A binder for this site on the Group-specific protein from Bacillus has to meet several kinds of chemistry at once. The surface mixes aliphatic side chains, which are usually best kept from water, with aromatic rings and with charged groups, most of them acidic, which are costly to bury without a partner. The problem is to suit them all from a small helical scaffold, here a minibinder of 89 residues.

The target sequence: MKLYFKDIHLGDISNANGDGFWMYGDINFTNNISDFKEFLNKMVDENNPSLDDVNPILLDENNWFVSKNDQLEGIGIPAVYFDSNEIEWRWR

The starting binder: SEEQKRREEEEKRRVIGEFDRLLARLAKIKDPEKFSEFQLEIEARINRARRDLEESDFSEEIKERLRARLIKFEVLGEKARHELRKANQ

Predicted complex (target, then binder):
Amino acid sequence: MKLYFKDIHLGDISNANGDGFWMYGDINFTNNISDFKEFLNKMVDENNPSLDDVNPILLDENNWFVSKNDQLEGIGIPAVYFDSNEIEWRWR
Amino acid sequence: SEEQKRREEEEKRRVIGEFDRLLARLAKIKDPEKFSEFQLEIEARINRARRDLEESDFSEEIKERLRARLIKFEVLGEKARHELRKANQ
């Protein structure tokens, strides 16, 4: 499985598991992740609620995908953990 | 208008407070099945809040800010699910 924002490949997901709706796995990031890292860190930071300076295109759920067998499937905005290379997502 | 701005700020605070409390309750659930049931309830409430927001007469500035907060509440639900999974390992 592969994580995408629009057509931008952000990482490769391995060891994907879950209940078929709420999913998790390990992620190996591409170099493209650097432009998304600040945003993805903000989304899991419960101590800093402000999103006033976030580009709204990043907050559009319709831009987030996981490819499965080379087919893009829509997801909600994922929870990403850079210190452990983990990802949590739900299907749209 | 001053009255409309007051209504907007009150509703913004009410919505943020509601989901802060719902996520705090979610984080205390240790049973995976009950966790998933309550997370679905939270997401249904988020979707209703999103619909109500778009149908409101609130300013686009307030709508944009609340849309962003509602999205973040969804992601924080995924964070809580991650934390439950780690606690059960």

Every structure and binding effect here comes from calculation, not experiment.

The binder's third helix supplies most of the interface. Its I71, V75 and L76 lie along a nonpolar stretch of the target that includes M43, V44, L59, I77 and A79, while its later residues reach the target's strands around Y81, E86 and E88. The second helix approaches the target's W22 and R90. Each candidate is compared with the parent sequence, meaning the best design so far, and substitutions always refer to the binder.

The first candidate, V75F, is predicted to bind far worse than the starting design. Valine sits against the target's M43, I77 and A79. Phenylalanine keeps these neighbors and adds V44 and P78, but the binder shifts: its Q39 and L40 leave the target's W22, and its E43 loses a salt bridge to R90. The ring probably needs more room than the site offers, so the added contacts come at the expense of the overall fit.

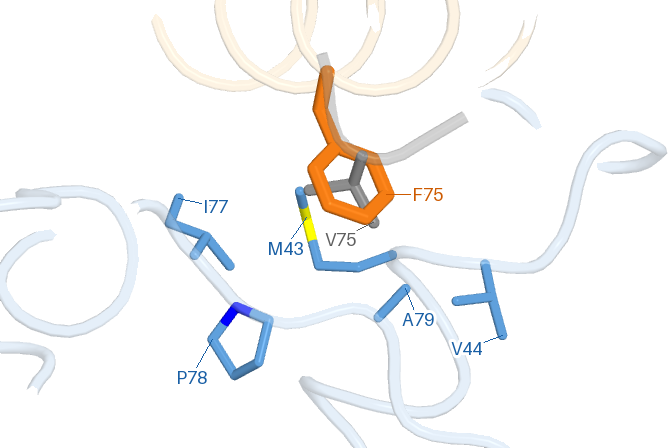
V75F beside target M43, V44, I77, P78 and A79, with the old side chain in gray, the new one in orange and target residues in blue. The close-ups each come from a single predicted structure, whose polar contacts are dashed; some don't hold up in repeat predictions, and the text doesn't count them.

R85H scores below the parent sequence. Near the end of the third helix, arginine rests on the target's Y24 and forms salt bridges with E86 and E88. Histidine keeps only the Y24 contact. Being shorter and mostly neutral, it is likely a poor match for this acidic patch.

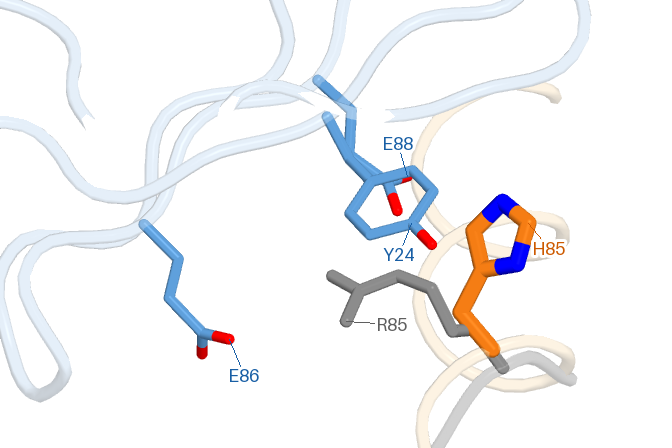
R85H with target Y24, E86 and E88.

With I71V, predicted binding is about the same. Isoleucine touches the target's L59, E61 and I77. Valine, one carbon smaller, gives up E61 but retains both hydrophobic partners, which may be why the trim is tolerated. The parent sequence keeps isoleucine.

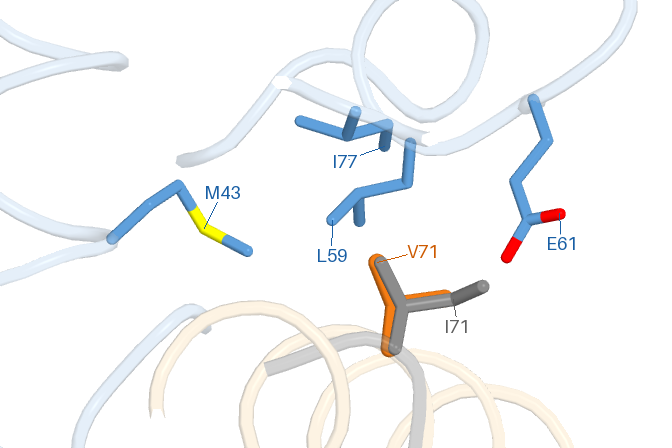
I71V among target M43, L59, E61 and I77.

V75Y is predicted to diminish binding sharply. In place of valine's fit against the target's M43, I77 and A79, there is no reliable binding arrangement to inspect. Tyrosine brings the bulk of phenylalanine plus a hydroxyl that needs a partner, so crowding is again a plausible cause.

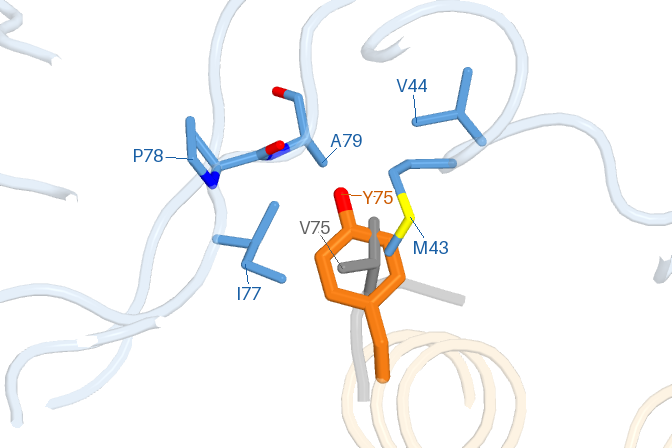
V75Y with target M43, V44, I77, P78 and A79.

Q39K is predicted to bind worse. On the second helix, glutamine lies against the target's W22, whereas lysine only grazes it. Farther along the interface, the binder's H82 loses its hydrogen bond to target E88, and R85 its salt bridge to E86. Lysine can pair well with an aromatic ring, but here it seems not to settle against one.

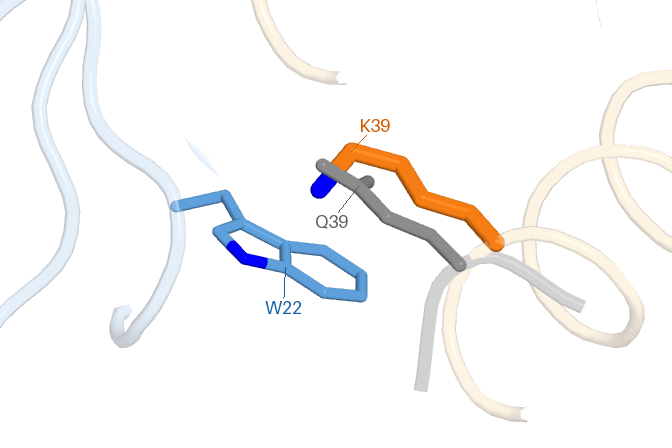
Q39K next to target W22.

E43D scores above the parent sequence and takes its place. Glutamate on the second helix both leans on the target's R90 and forms a salt bridge with it; aspartate keeps just the bridge. Meanwhile the binder's S36 meets target W22, and its E74 and E78 gain contacts with R90. The shorter side chain may leave room for its neighbors to seat better.

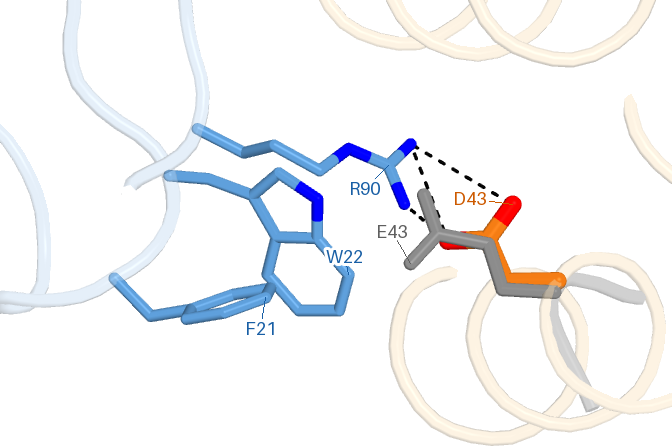
E43D with target F21, W22 and R90.

R69H scores level with the new parent sequence. Arginine on the third helix touches P49 in a target loop, while histidine makes only faint contact with P49 and L51. This contact appears to contribute little, and arginine stays.

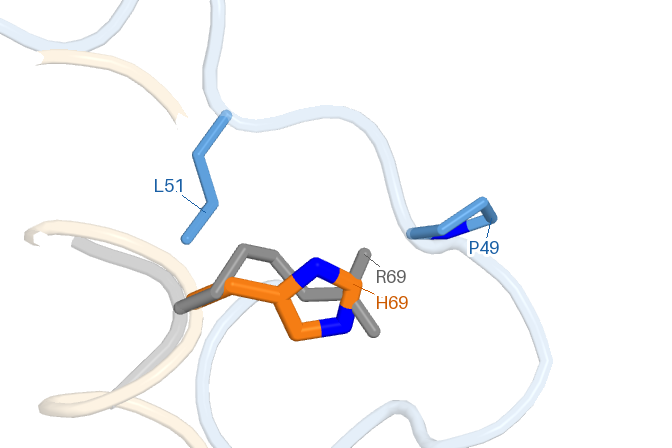
R69H near target P49 and L51.

V75E is predicted to bind much worse. The valine's contacts with target M43, I77 and A79 give way to a complex that cannot be modelled with confidence. Glutamate is smaller than the rings tried here, but it would put a charge among nonpolar groups. Taken together, the three substitutions suggest that this position needs to be both compact and hydrophobic.

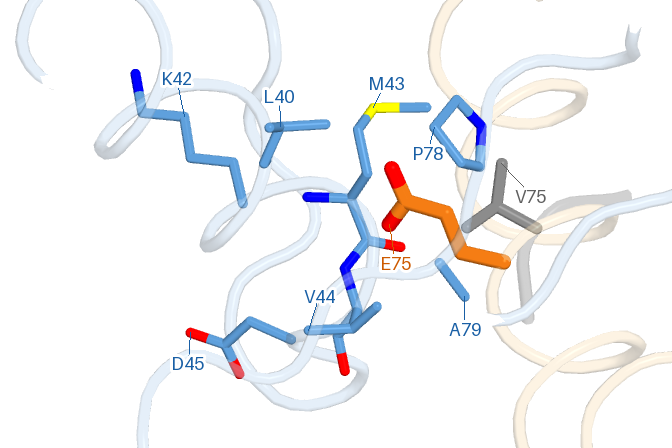
V75E, laid onto the earlier design's pose, with target L40, K42, M43, V44, D45, P78 and A79.

A68Y is predicted to diminish binding. Alanine on the third helix touches the target's L51, and tyrosine extends that contact to P56 and L59. The contacts alone do not explain the decline, although fitting a large ring here may carry a cost. Touching more of the target does not guarantee a better prediction.

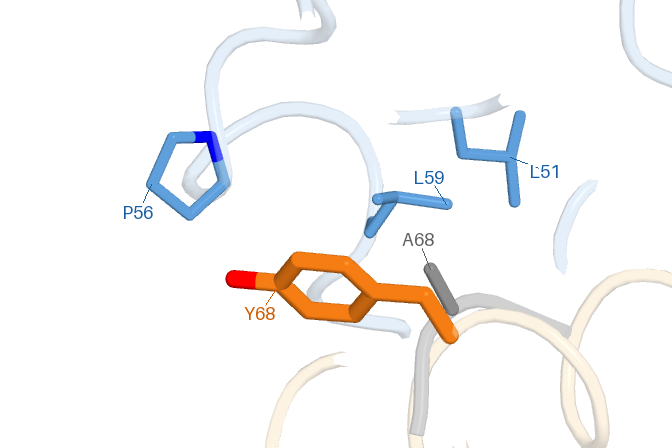
A68Y with target L51, P56 and L59.

R81W scores far below the parent sequence. Arginine on the third helix lies against the target's W22, where a positive group can interact favorably with the ring's electrons. Tryptophan loses that contact and merely brushes E88, and the binder's S36 and L40 also come away from W22. The substitution seems to disturb the whole cluster around the target's ring.

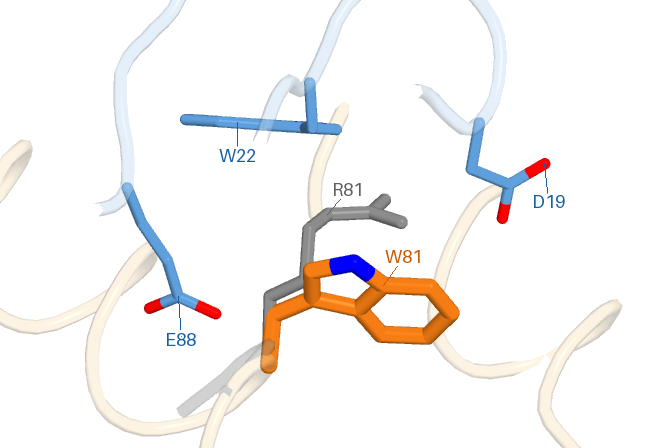
R81W with target D19, W22 and E88.

R67L is predicted to boost binding, and it joins E43D in the parent sequence. Neither arginine nor leucine at this third-helix position has a steady contact with the target, so the interface offers no direct explanation. Leucine may help the binder's own helices hold together, but that is conjecture.

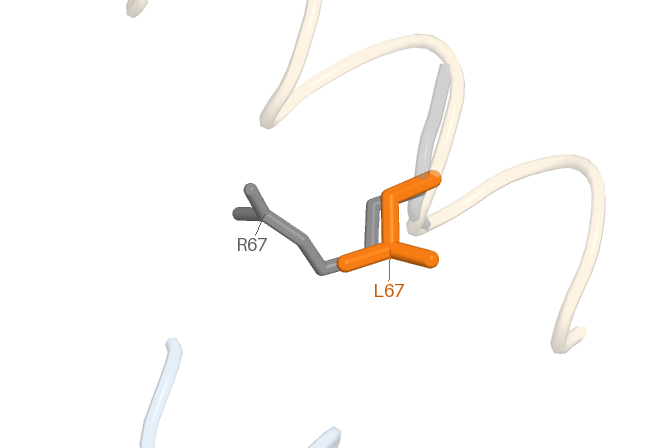
R67L, with no target residue close enough to be drawn.

N47Q leaves predicted binding essentially unchanged. This second-helix position makes no lasting contact with the target before or after the substitution. Lengthening an amide side chain by one carbon alters little of its chemistry, and asparagine is retained.

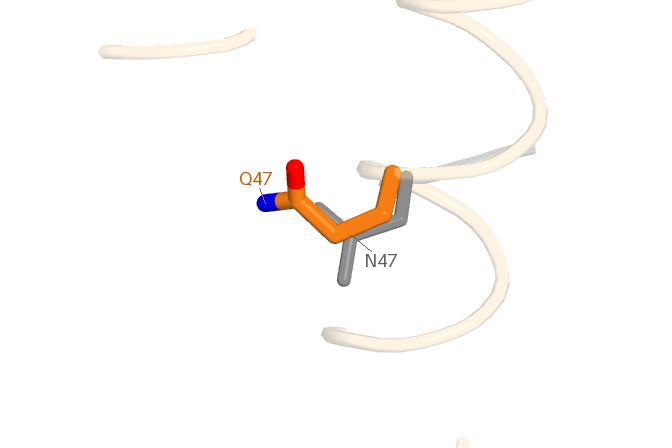
N47Q, with no target residue near enough to show.

Q39F scores about even with the parent sequence and is not carried forward. Phenylalanine lies against the target's W22, as glutamine does. Elsewhere, the binder's S36 leaves W22, I71 leaves L59, and E78 loses its bridge to R90. Since glutamine and phenylalanine both serve and lysine does not, the position may ask mainly for an uncharged group that stays against the ring.

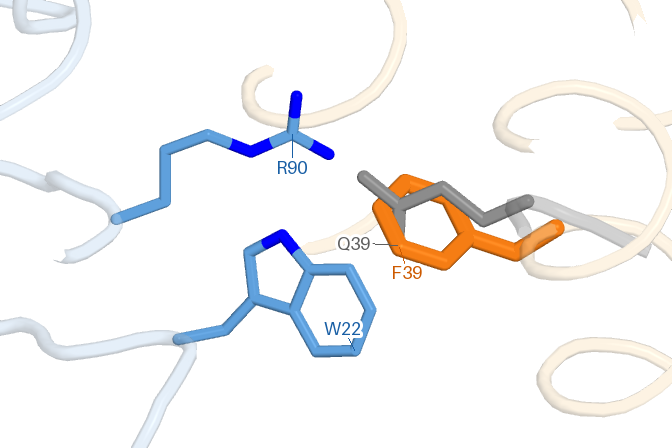
Q39F with target W22 and R90.

For R81Q, the prediction is worse binding. Glutamine preserves the arginine's contact with target W22, yet the binder's S36 loses that ring, and its E74 trades a salt bridge with R90 for a backbone hydrogen bond. Touching W22 is apparently not enough. The missing positive charge may matter, both for the ring and for the target's nearby acids, D19 and E88.

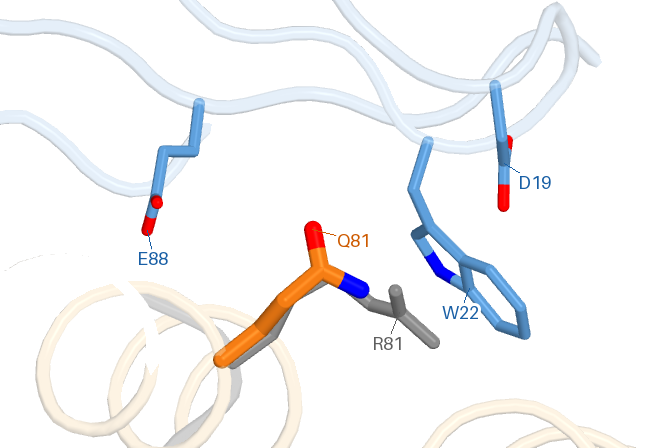
R81Q beside target D19, W22 and E88.

E78A makes no clear difference to predicted binding. This third-helix glutamate forms a salt bridge with the target's R90 but also sits near the like charge of E88. Alanine removes both interactions and touches W22. The binder's D43 and E74 also reach W22, while S36, Q39 and L40 withdraw from it. Gains and losses plausibly cancel, and the parent sequence keeps glutamate.

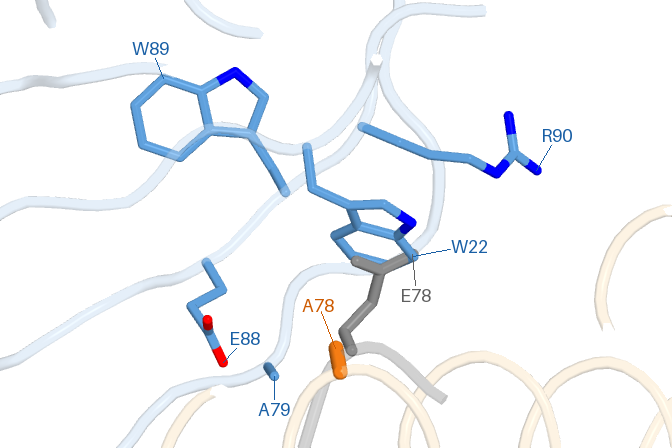
E78A among target W22, A79, E88, W89 and R90.

I71M is predicted to bind about as well as the parent sequence, so isoleucine remains. Isoleucine here touches the target's L59 and I77, and methionine keeps I77 while exchanging L59 for E61. Along with the valine result, this suggests that the position accepts a range of nonpolar shapes, all of which reach I77.

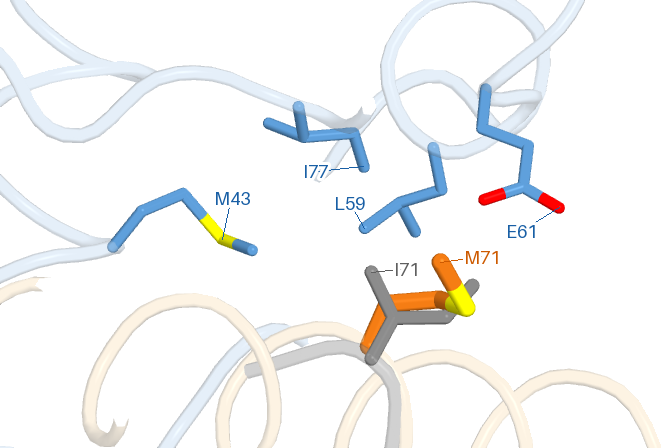
I71M with target M43, L59, E61 and I77.

E74M also scores roughly level and is set aside. Glutamate on the third helix contacts the target's R90 and forms a salt bridge with it, but lies close to the negative E61. Methionine hardly engages either, and the binder's I71 slips off target I77. As at position 78, losing an attraction may be offset by relieving a repulsion.

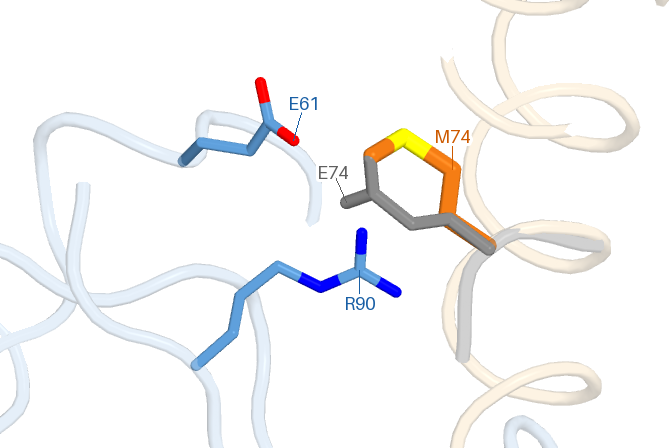
E74M with target E61 and R90.

With D43S, the prediction barely moves, and aspartate is kept. Serine gives up the salt bridge to the target's R90 and finds no steady contact of its own, while the binder's S36 loses W22. The bridge therefore looks dispensable, perhaps because the binder's E74 and E78 also pair with R90. This fits the idea that E43D helps by shortening the side chain.

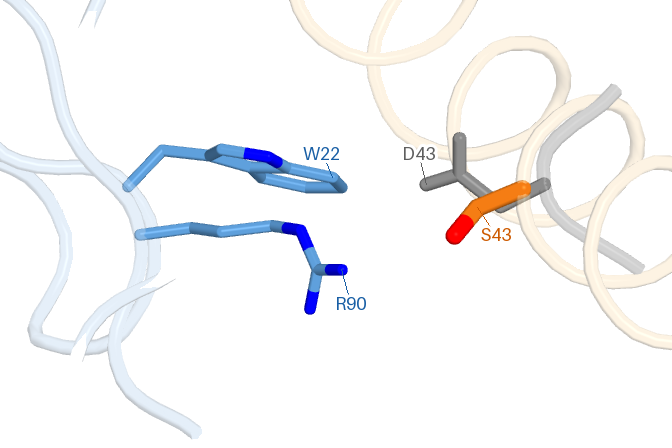
D43S near target W22 and R90.

R81Y is predicted to bind far worse. Tyrosine stays against the target's W22, as arginine does, but the binder's S36 loses that contact and its H82 loses a hydrogen bond to target E88. All three replacements at this position remove a positive charge and score lower, with the aromatic ones faring worst. A reasonable inference is that the site favors arginine's charge and also has trouble accommodating a rigid ring.

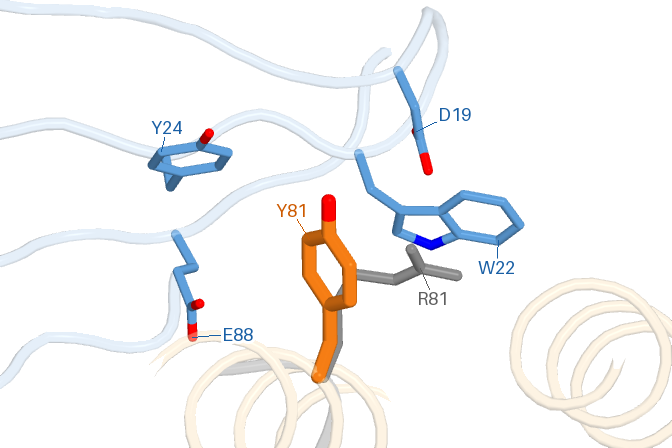
R81Y with target D19, W22, Y24 and E88.

The best design overall is E43D/R67L, which is predicted to bind better than the starting design and has a confidently modelled interface.

Its sequence: SEEQKRREEEEKRRVIGEFDRLLARLAKIKDPEKFSEFQLEIDARINRARRDLEESDFSEEIKERLLARLIKFEVLGEKARHELRKANQ

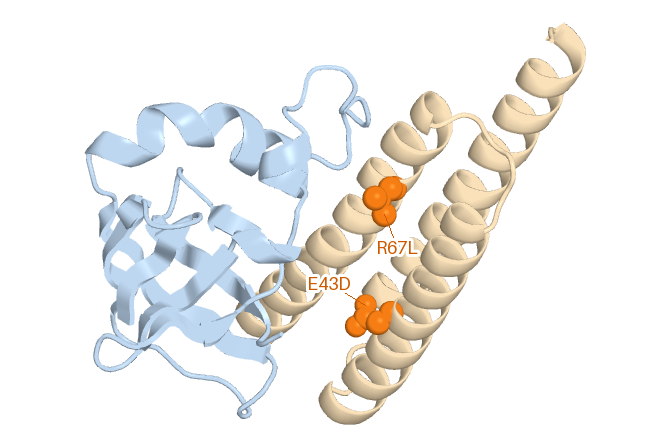
The whole final complex, with the target in pale blue, the binder in pale orange and the side chains that differ from the start as orange spheres.

The predictions favor a binder whose third helix sets a compact hydrophobic residue, valine at 75, against the target's M43, I77 and A79. They also favor arginine at 81, against the target's W22, and at 85, beside Y24 and the acidic E86 and E88. Position 68 does better with alanine than with tyrosine, and position 71 accepts isoleucine, valine or methionine. On the second helix, the preference is for an uncharged residue at 39 and a short one at 43. Leucine at 67 is favored although it has no steady target contact.

Other binder residues contribute to the modelled interface but are untested. K72 hydrogen-bonds to the target backbone at K42, D45 and N48, L76 lies against V44 and E46, and H82 hydrogen-bonds to E88. R50, R65, K79 and K86 pair with the target's E61, D52, E46 and E86, respectively.

The binder's acids at 43, 74 and 78 can each give up their salt bridge to the target's R90 with little predicted effect, though they are never replaced together. What the predictions most clearly advise against is an aromatic ring at 75 or 81 and a negative charge at 75, followed by loss of the arginine's charge at 81 or 85, lysine at 39 and tyrosine at 68.